A phenylalanine on a β-strand, next in sequence to a glutamate, marked the site on this target, a PPC domain-containing protein from Clostridium.

Target sequence: MKFRKINSDYVIKMDKGDDLVKEITKLCESENIRGGYFTGIGAISSVKLGWFNPKEKVYETKDIEEYLEITSLVGNVGRLSNGDVLVHNHITLSDRNFNIVGGHLFEGKISLAAEIFLRDLGEELEKSQDPEFHLNFLKL

Starting antibody Fv: VH: QVQLQQPGAELVKPGASVKLSCKASGYTFSNYKFNWVKQRPGQGLEWIGNVYYGYNARNYNEKFKNKATLTVDTSSSTAYMQLSSLTSDDSAFYYCVRWYSGDDFYWGQGTLVTVSA VL: EIVMTQAAPSVPVTPGESVSISCRSSKSLQDLEGDNYLNWFLQRPGQSPQLLIYRASDRFSGVPDRFSGSGSETAFTLRTSRVEAEDVGVYYCMQSRKDYLTFGSGTKLELK

The predicted pose of the binder on its target:
Amino acid sequence: MKFRKINSDYVIKMDKGDDLVKEITKLCESENIRGGYFTGIGAISSVKLGWFNPKEKVYETKDIEEYLEITSLVGNVGRLSNGDVLVHNHITLSDRNFNIVGGHLFEGKISLAAEIFLRDLGEELEKSQDPEFHLNFLKL
Amino acid sequence: QVQLQQPGAELVKPGASVKLSCKASGYTFSNYKFNWVKQRPGQGLEWIGNVYYGYNARNYNEKFKNKATLTVDTSSSTAYMQLSSLTSDDSAFYYCVRWYSGDDFYWGQGTLVTVSA
Amino acid sequence: EIVMTQAAPSVPVTPGESVSISCRSSKSLQDLEGDNYLNWFLQRPGQSPQLLIYRASDRFSGVPDRFSGSGSETAFTLRTSRVEAEDVGVYYCMQSRKDYLTFGSGTKLELK
Repeated sequence: MKFRKINSDYVIKMDKGDDLVKEITKLCESENIRGGYFTGIGAISSVKLGWFNPKEKVYETKDIEEYLEITSLVGNVGRLSNGDVLVHNHITLSDRNFNIVGGHLFEGKISLAAEIFLRDLGEELEKSQDPEFHLNFLKL
Repeated sequence: QVQLQQPGAELVKPGASVKLSCKASGYTFSNYKFNWVKQRPGQGLEWIGNVYYGYNARNYNEKFKNKATLTVDTSSSTAYMQLSSLTSDDSAFYYCVRWYSGDDFYWGQGTLVTVSA
Repeated sequence: EIVMTQAAPSVPVTPGESVSISCRSSKSLQDLEGDNYLNWFLQRPGQSPQLLIYRASDRFSGVPDRFSGSGSETAFTLRTSRVEAEDVGVYYCMQSRKDYLTFGSGTKLELK
């Protein structure tokens, strides 16, 4: 991954083989980004998607291994109460037949490149565990 | 340096439940999976399930689906496994193993669970 | 569903010997980028397992260079070029190709 900071914005290029969520997390750690949001496009070769079942209060997951277009990546970053970075992102993907699939992004391996813009809000966004769903949401 | 702290031993009665803890020190990436692994004395390693640290997303080995319940408390950096309806077959070492990708496997020292009347 | 097989339950060795330990998987552990998600662990008596090799052939930091891993897809080998007394223990292969982990049954390295 390579990046360039322009004012409060980060222009990011991820390389083949990069782990999408891990690279965003590393950037937030090294640049001390405590709250922000990002969007991106690119290509992926494997992905783990999630759908949260609100009745069972669990994620259902799906693994896809094929070359896919990242048609939309949207997410935000914040800090857990213990200071750890939490990335929350959803992705939509297109296959070679132009069928669309998407969901919560747990894991993604870049196949060609990804181009991502991240805005540093300059303030801490705390994320805390919801007592009903046990998920970490923004605490506003 | 990442360390996973597990209690050394738990003595429990048949039919009871036990809740095993795995406390992470240092930084914990939200997508780390906390895996739980069973090992009976002198025997091999058996995967029970895992949970994503920041998302509380859980996966179970079908064999353990009705035996184990995995949870995470991110405020204390602790993963938990509850074992229910204990029998002598549940007497074993139970390891927590944190992993996401590559070489970042970290093993706790294990908790010896002894189920005894 | 991925089953890991270690055919040899033990291997007796003399210190200084070269040894190989085999592992097979029921399905390919190779992804579209060519990475193989096969890991080797050593469990010494009374200890938790420790990582030796990841991605089939990459040595973990601090592991002696006498250890090497090879193979791809469904067939893998851990080799040590010169066994030392500290190498005694049970060697496990493990797949991390899927979100579940599957271990081989282990191969015990024993001194003659």

All structures and binding outcomes here were computed, not measured. Numbering is sequential along each chain. Binder residues carry VH or VL, and unprefixed residues belong to the target.

## VH F29Y+Y100F

In a word, the prediction for VH F29Y+Y100F was "better". In CDR-H1, VH Phe29 had rested on the helical Val21, Lys22 and Thr25; tyrosine shifted to Thr25 and Lys26. In CDR-H3, removing the VH Tyr100 hydroxyl cost a hydrogen bond to Asp19, but the ring stayed against Lys22. Neither change clearly explained the gain. This variant became the running best.

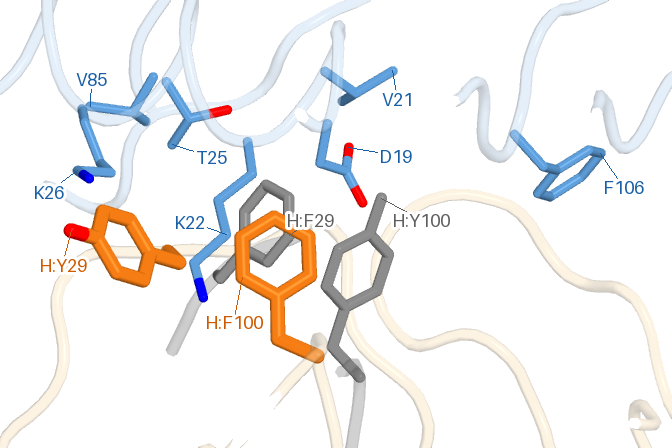
VH F29Y+Y100F near Asp19, Lys22, Thr25 and Lys26, with old side chains gray, new ones orange and target residues blue. These views use one predicted model apiece and draw its polar contacts as dashes; a bond that most other predictions lack is treated as absent in the text.

## VL L32N+E33R

VL L32N+E33R was expected to lower affinity and was dropped. In CDR-L1, asparagine lost the leucine's packing against Glu66 and Tyr67. Arginine gave up the glutamate's salt bridge to Lys16 and hydrogen bond to Ser45, and lay against Lys109, probably a poor neighbor for another positive charge.

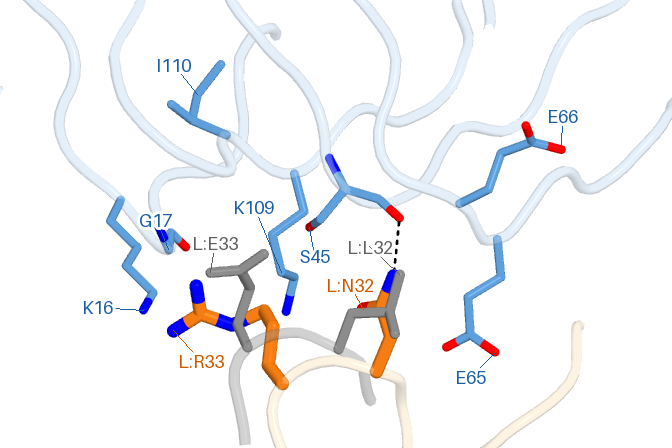
VL L32N+E33R near Lys16, Ser45, Glu65 and Lys109.

## VL L32P+Y37F+R97Q

As for VL L32P+Y37F+R97Q, modelled binding ended up far worse. Proline, which has no backbone NH, lost the main-chain hydrogen bonds from VL Leu32 to Glu65 and Tyr67. VL Phe37 lacked the hydroxyl that had bonded to Lys109, and neutral VL Gln97 lost the CDR-L3 salt bridge to Glu65. These polar losses plausibly added up, and the running best stood.

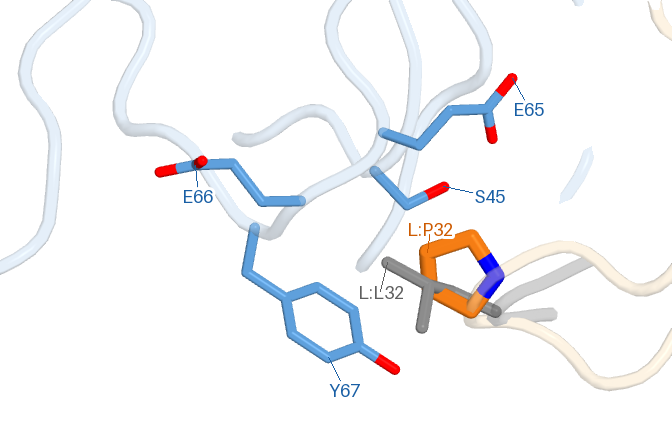
VL L32P near Ser45, Glu65, Glu66 and Tyr67.

## VH N31S+N56R

According to the model, VH N31S+N56R likely diminished binding. VH Asn31 had touched Val21 and bonded to the Val87 backbone, which serine seemed too short to reach. In CDR-H2, VH Arg56 turned toward His134 and Leu135, abandoning the asparagine's hydrogen bonds to the Lys57 and Tyr59 backbone. Both asparagines stayed.

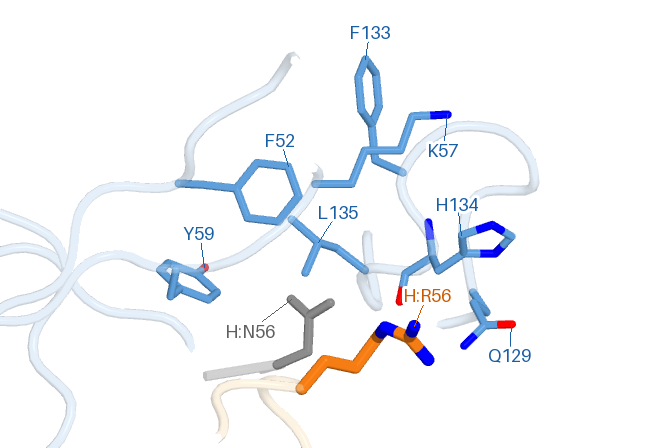
VH N56R near Lys57, Tyr59, His134 and Leu135.

## VH G54Q+Y55S

The one-word forecast for VH G54Q+Y55S was "worse". VH Gln54 kept the backbone bond to Asn136 and added contact with Leu86. VH Tyr55, however, had nestled among Tyr59, Leu86, His88, His104 and Phe106, whereas serine reached only Tyr59 and Phe106, probably leaving this pocket underfilled. Neither mutation was kept.

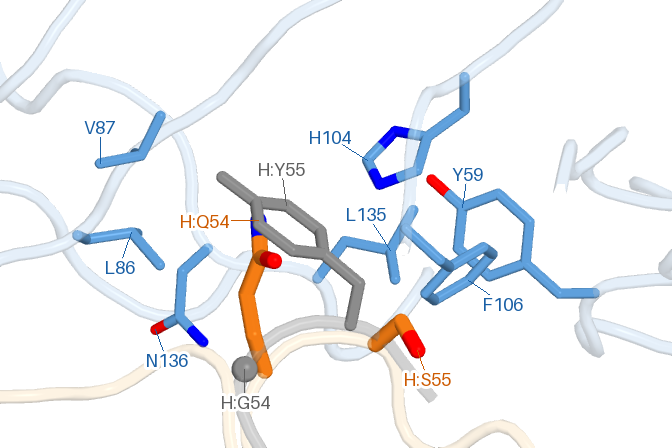
VH G54Q+Y55S near Tyr59, Leu86, His104 and Phe106.

## VH Y53L+F100E

VH Y53L+F100E was expected to reduce affinity and was set aside. VH Leu53 lost the tyrosine's contact with Leu80. VH Glu100 only grazed Lys22, which paired with VH Asp103 instead. A lysine offers a hydrocarbon stem as well as a charge, and a ring may have suited that stem better.

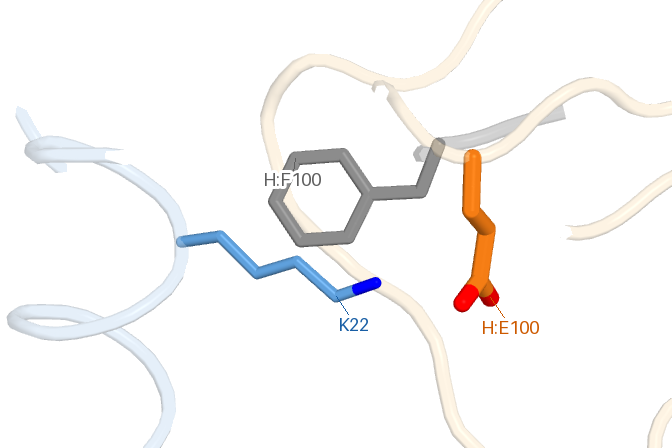
VH F100E near Lys22.

## VH S30A + VL L32I+E33D

With VH S30A + VL L32I+E33D, predicted binding improved, giving a new running best. VH Ala30 lost the serine's side-chain bond to Val85 but kept the backbone pairing, while VL Ile32 preserved the leucine's contacts. The shorter VL Asp33 switched its salt bridge from Lys16 to Lys109 and bonded to Tyr67 as well as Ser45. That network may have helped, although no mutation was tested alone.

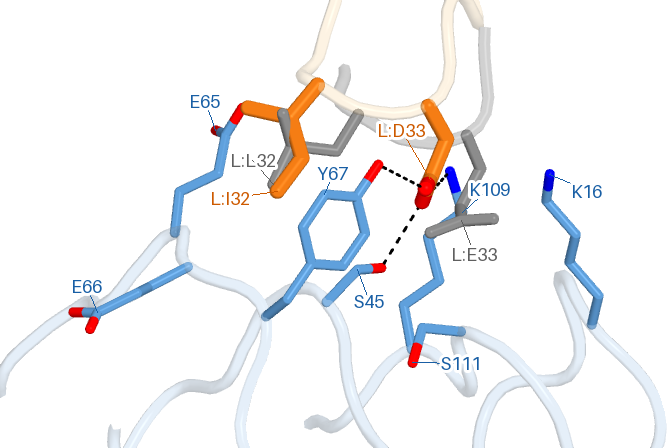
VL L32I+E33D near Lys16, Ser45, Tyr67 and Lys109.

## VH K33N+Y52K+S101M

The model indicated that VH K33N+Y52K+S101M likely weakened binding greatly. Glu107 lost both its salt bridge with VH Lys33 and its hydrogen bond from VH Tyr52, whose ring had also leaned on Lys48. VH Met101 traded the serine's bonds to Lys22 for packing on Asp19. Stripping partners from these charged residues was probably costly, and the variant was discarded.

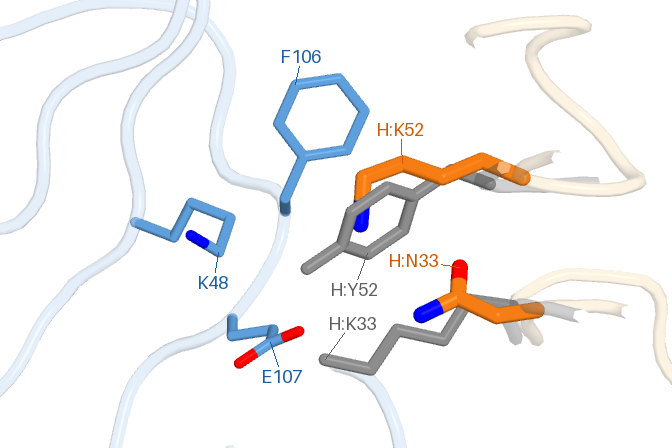
VH K33N+Y52K near Lys48, Phe106 and Glu107.

## VH A30L+G54L+N56H

"Worse" summed up the prediction for VH A30L+G54L+N56H. VH Leu30 gained packing on Leu80, Asp84 and Leu86 but lost its backbone bond to Val85. Backbone bonds from VH position 54 to Asn136 and VH position 56 to Tyr59 also disappeared. Extra bulk apparently could not repay the loss of close main-chain contact, so nothing carried forward.

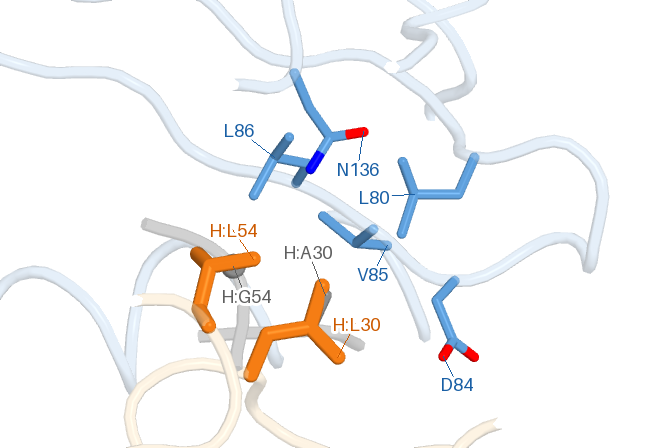
VH A30L+G54L near Leu80, Val85, Leu86 and Asn136.

## VH A30V+R58M

Lower affinity was expected for VH A30V+R58M, which was also dropped. VH Arg58 had only brushed Val58, and methionine made no lasting contact. VH Val30 touched Leu86, but both it and VH Thr28 lost their backbone pairing with Val85. Leucine had shown the same pattern, suggesting little room at VH position 30.

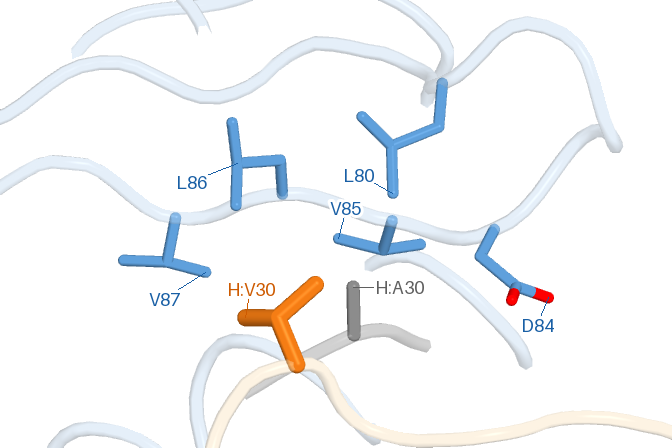
VH A30V near Asp84, Val85 and Leu86.

## VH Y52L+Y55R

As for VH Y52L+Y55R, computed binding came out far worse. Each new side chain touched only Phe106. VH Leu52 could not hydrogen-bond to Glu107, and flexible, charged VH Arg55 lost the packing against Tyr59, Leu86, His88 and His104. Aromatic rings seemed to fit this surface better, and both tyrosines remained in the running best.

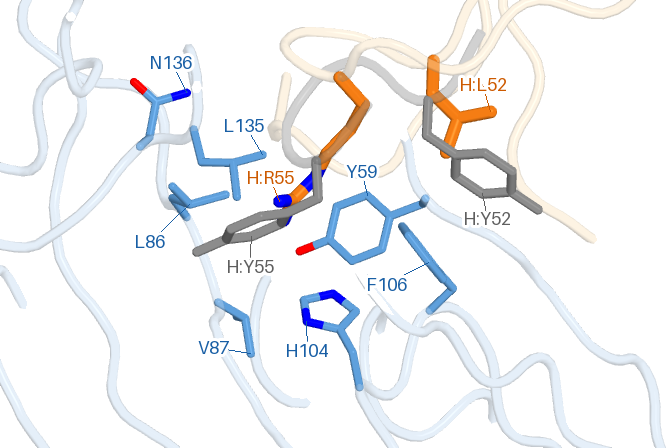
VH Y52L+Y55R near Tyr59, Leu86, His104 and Phe106.

## VH Y55L + VL R97A

By the model's account, VH Y55L + VL R97A likely diminished binding. Leucine retained His104 and Phe106 but missed the rest of the pocket, suggesting that hydrophobicity alone could not replace a broad ring. VL Ala97 also removed the Glu65 salt bridge, so the costs could not be separated. Neither was adopted.

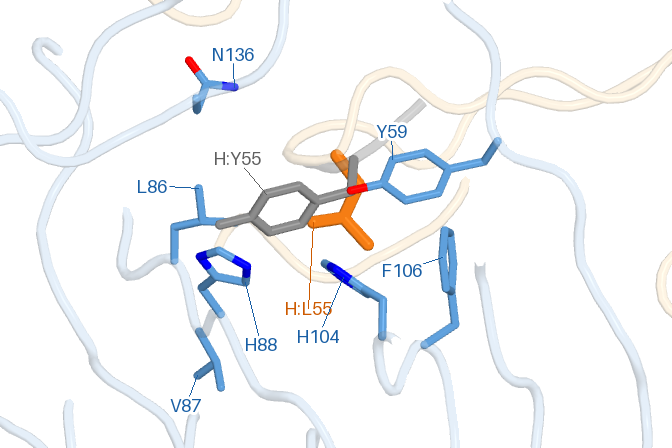
VH Y55L near Leu86, His88, His104 and Phe106.

## VH F100Y+D103N + VL R97Y

In a word, VH F100Y+D103N + VL R97Y was predicted to be neutral. The restored hydroxyl let VH Tyr100 bond to Asp19 and the Phe106 backbone, while VH position 103 had no stable contact before or after. VL Tyr97 replaced the Glu65 salt bridge with a hydrogen bond and packing, perhaps an adequate substitute. The running best was unchanged.

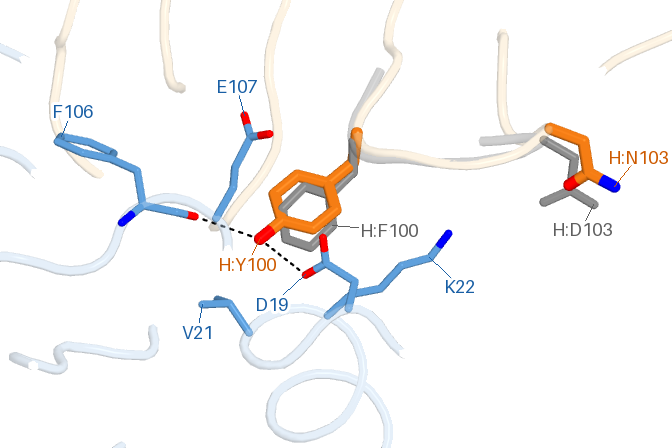
VH F100Y+D103N near Asp19, Lys22 and Phe106.

## VH G54R + VL D33P

VH G54R + VL D33P was expected to lower affinity sharply and was rejected. The binder could not be placed reliably, so no new contacts could explain the result. Arginine may have crowded the glycine's approach to Asn136, and proline removed the carboxylate that had engaged Ser45, Tyr67 and Lys109.

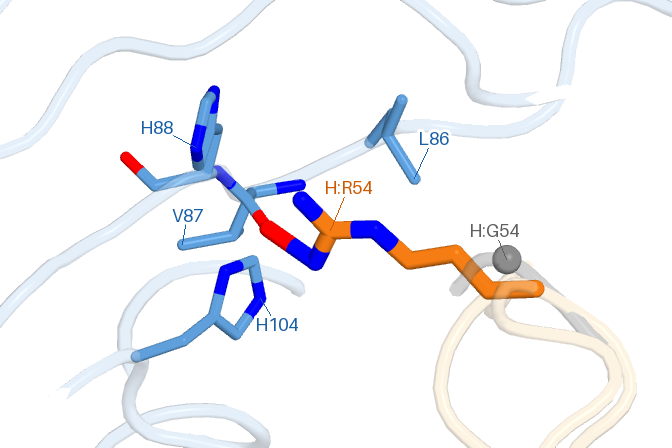
VH G54R with Leu86, Val87, His88 and His104.

## VH Y55F + VL D99E

With VH Y55F + VL D99E, the binder ended up binding better in the model, and both mutations were kept. VH Phe55 let go of Tyr59 but still met Leu86, His88, His104 and Phe106, suggesting that the hydroxyl was dispensable. VL Glu99 retained both the Lys48 salt bridge and the like-charge proximity to Glu107. These similar contacts did not reveal which mutation helped.

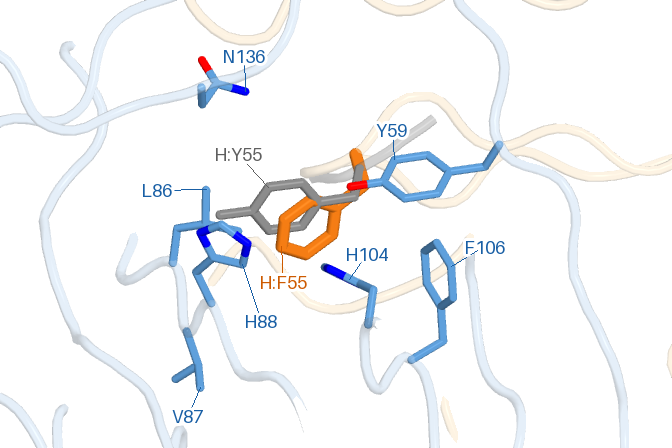
VH Y55F near Leu86, His88, His104 and Phe106.

## What the predictions favored

The overall best carried VH F29Y+S30A+Y55F+Y100F and VL L32I+E33D+D99E, and was predicted to bind far better than the starting design.

Final sequence: VH: QVQLQQPGAELVKPGASVKLSCKASGYTYANYKFNWVKQRPGQGLEWIGNVYYGFNARNYNEKFKNKATLTVDTSSSTAYMQLSSLTSDDSAFYYCVRWFSGDDFYWGQGTLVTVSA VL: EIVMTQAAPSVPVTPGESVSISCRSSKSLQDIDGDNYLNWFLQRPGQSPQLLIYRASDRFSGVPDRFSGSGSETAFTLRTSRVEAEDVGVYYCMQSRKEYLTFGSGTKLELK

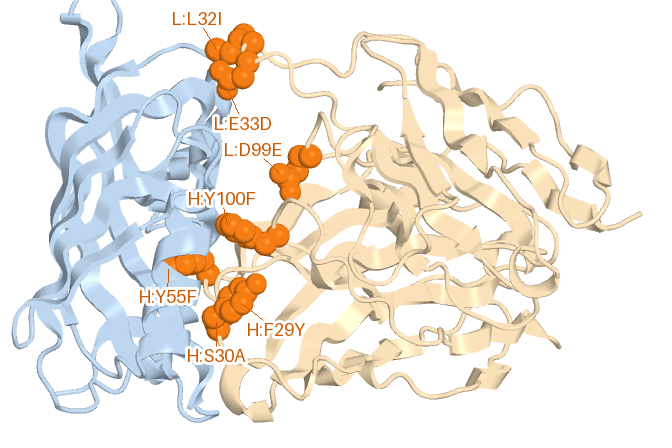
The final complex, with the target pale blue, the binder pale orange and side chains differing from the start as orange spheres.

Because mutations came in groups, preferences at single positions remained inferences. The predictions favored aromatic rings around Phe106: VH Phe55 in the pocket lined by Leu86, His88 and His104, and VH Tyr52 bonding to Glu107. Another ring at VH position 100 suited Lys22. Small VH Ala30 and VH Gly54 allowed backbone bonds to Val85 and Asn136, VH Asn31 reached the Val87 backbone, and isoleucine or leucine at VL position 32 lay along Glu65 to Tyr67.

Elsewhere, they favored complementary charges: aspartates at VL positions 31, 33 and 35 around Lys109, VH Lys33 opposite Glu107, VH Asp104 opposite Lys22, and an acid at VL position 99 for Lys48. Glu65 accepted arginine or, apparently, tyrosine at VL position 97. The changes to avoid were bulk at VH position 30, nonaromatic replacements for the contacting rings, proline or added positive charge in CDR-L1, and loss of the partners of Glu107.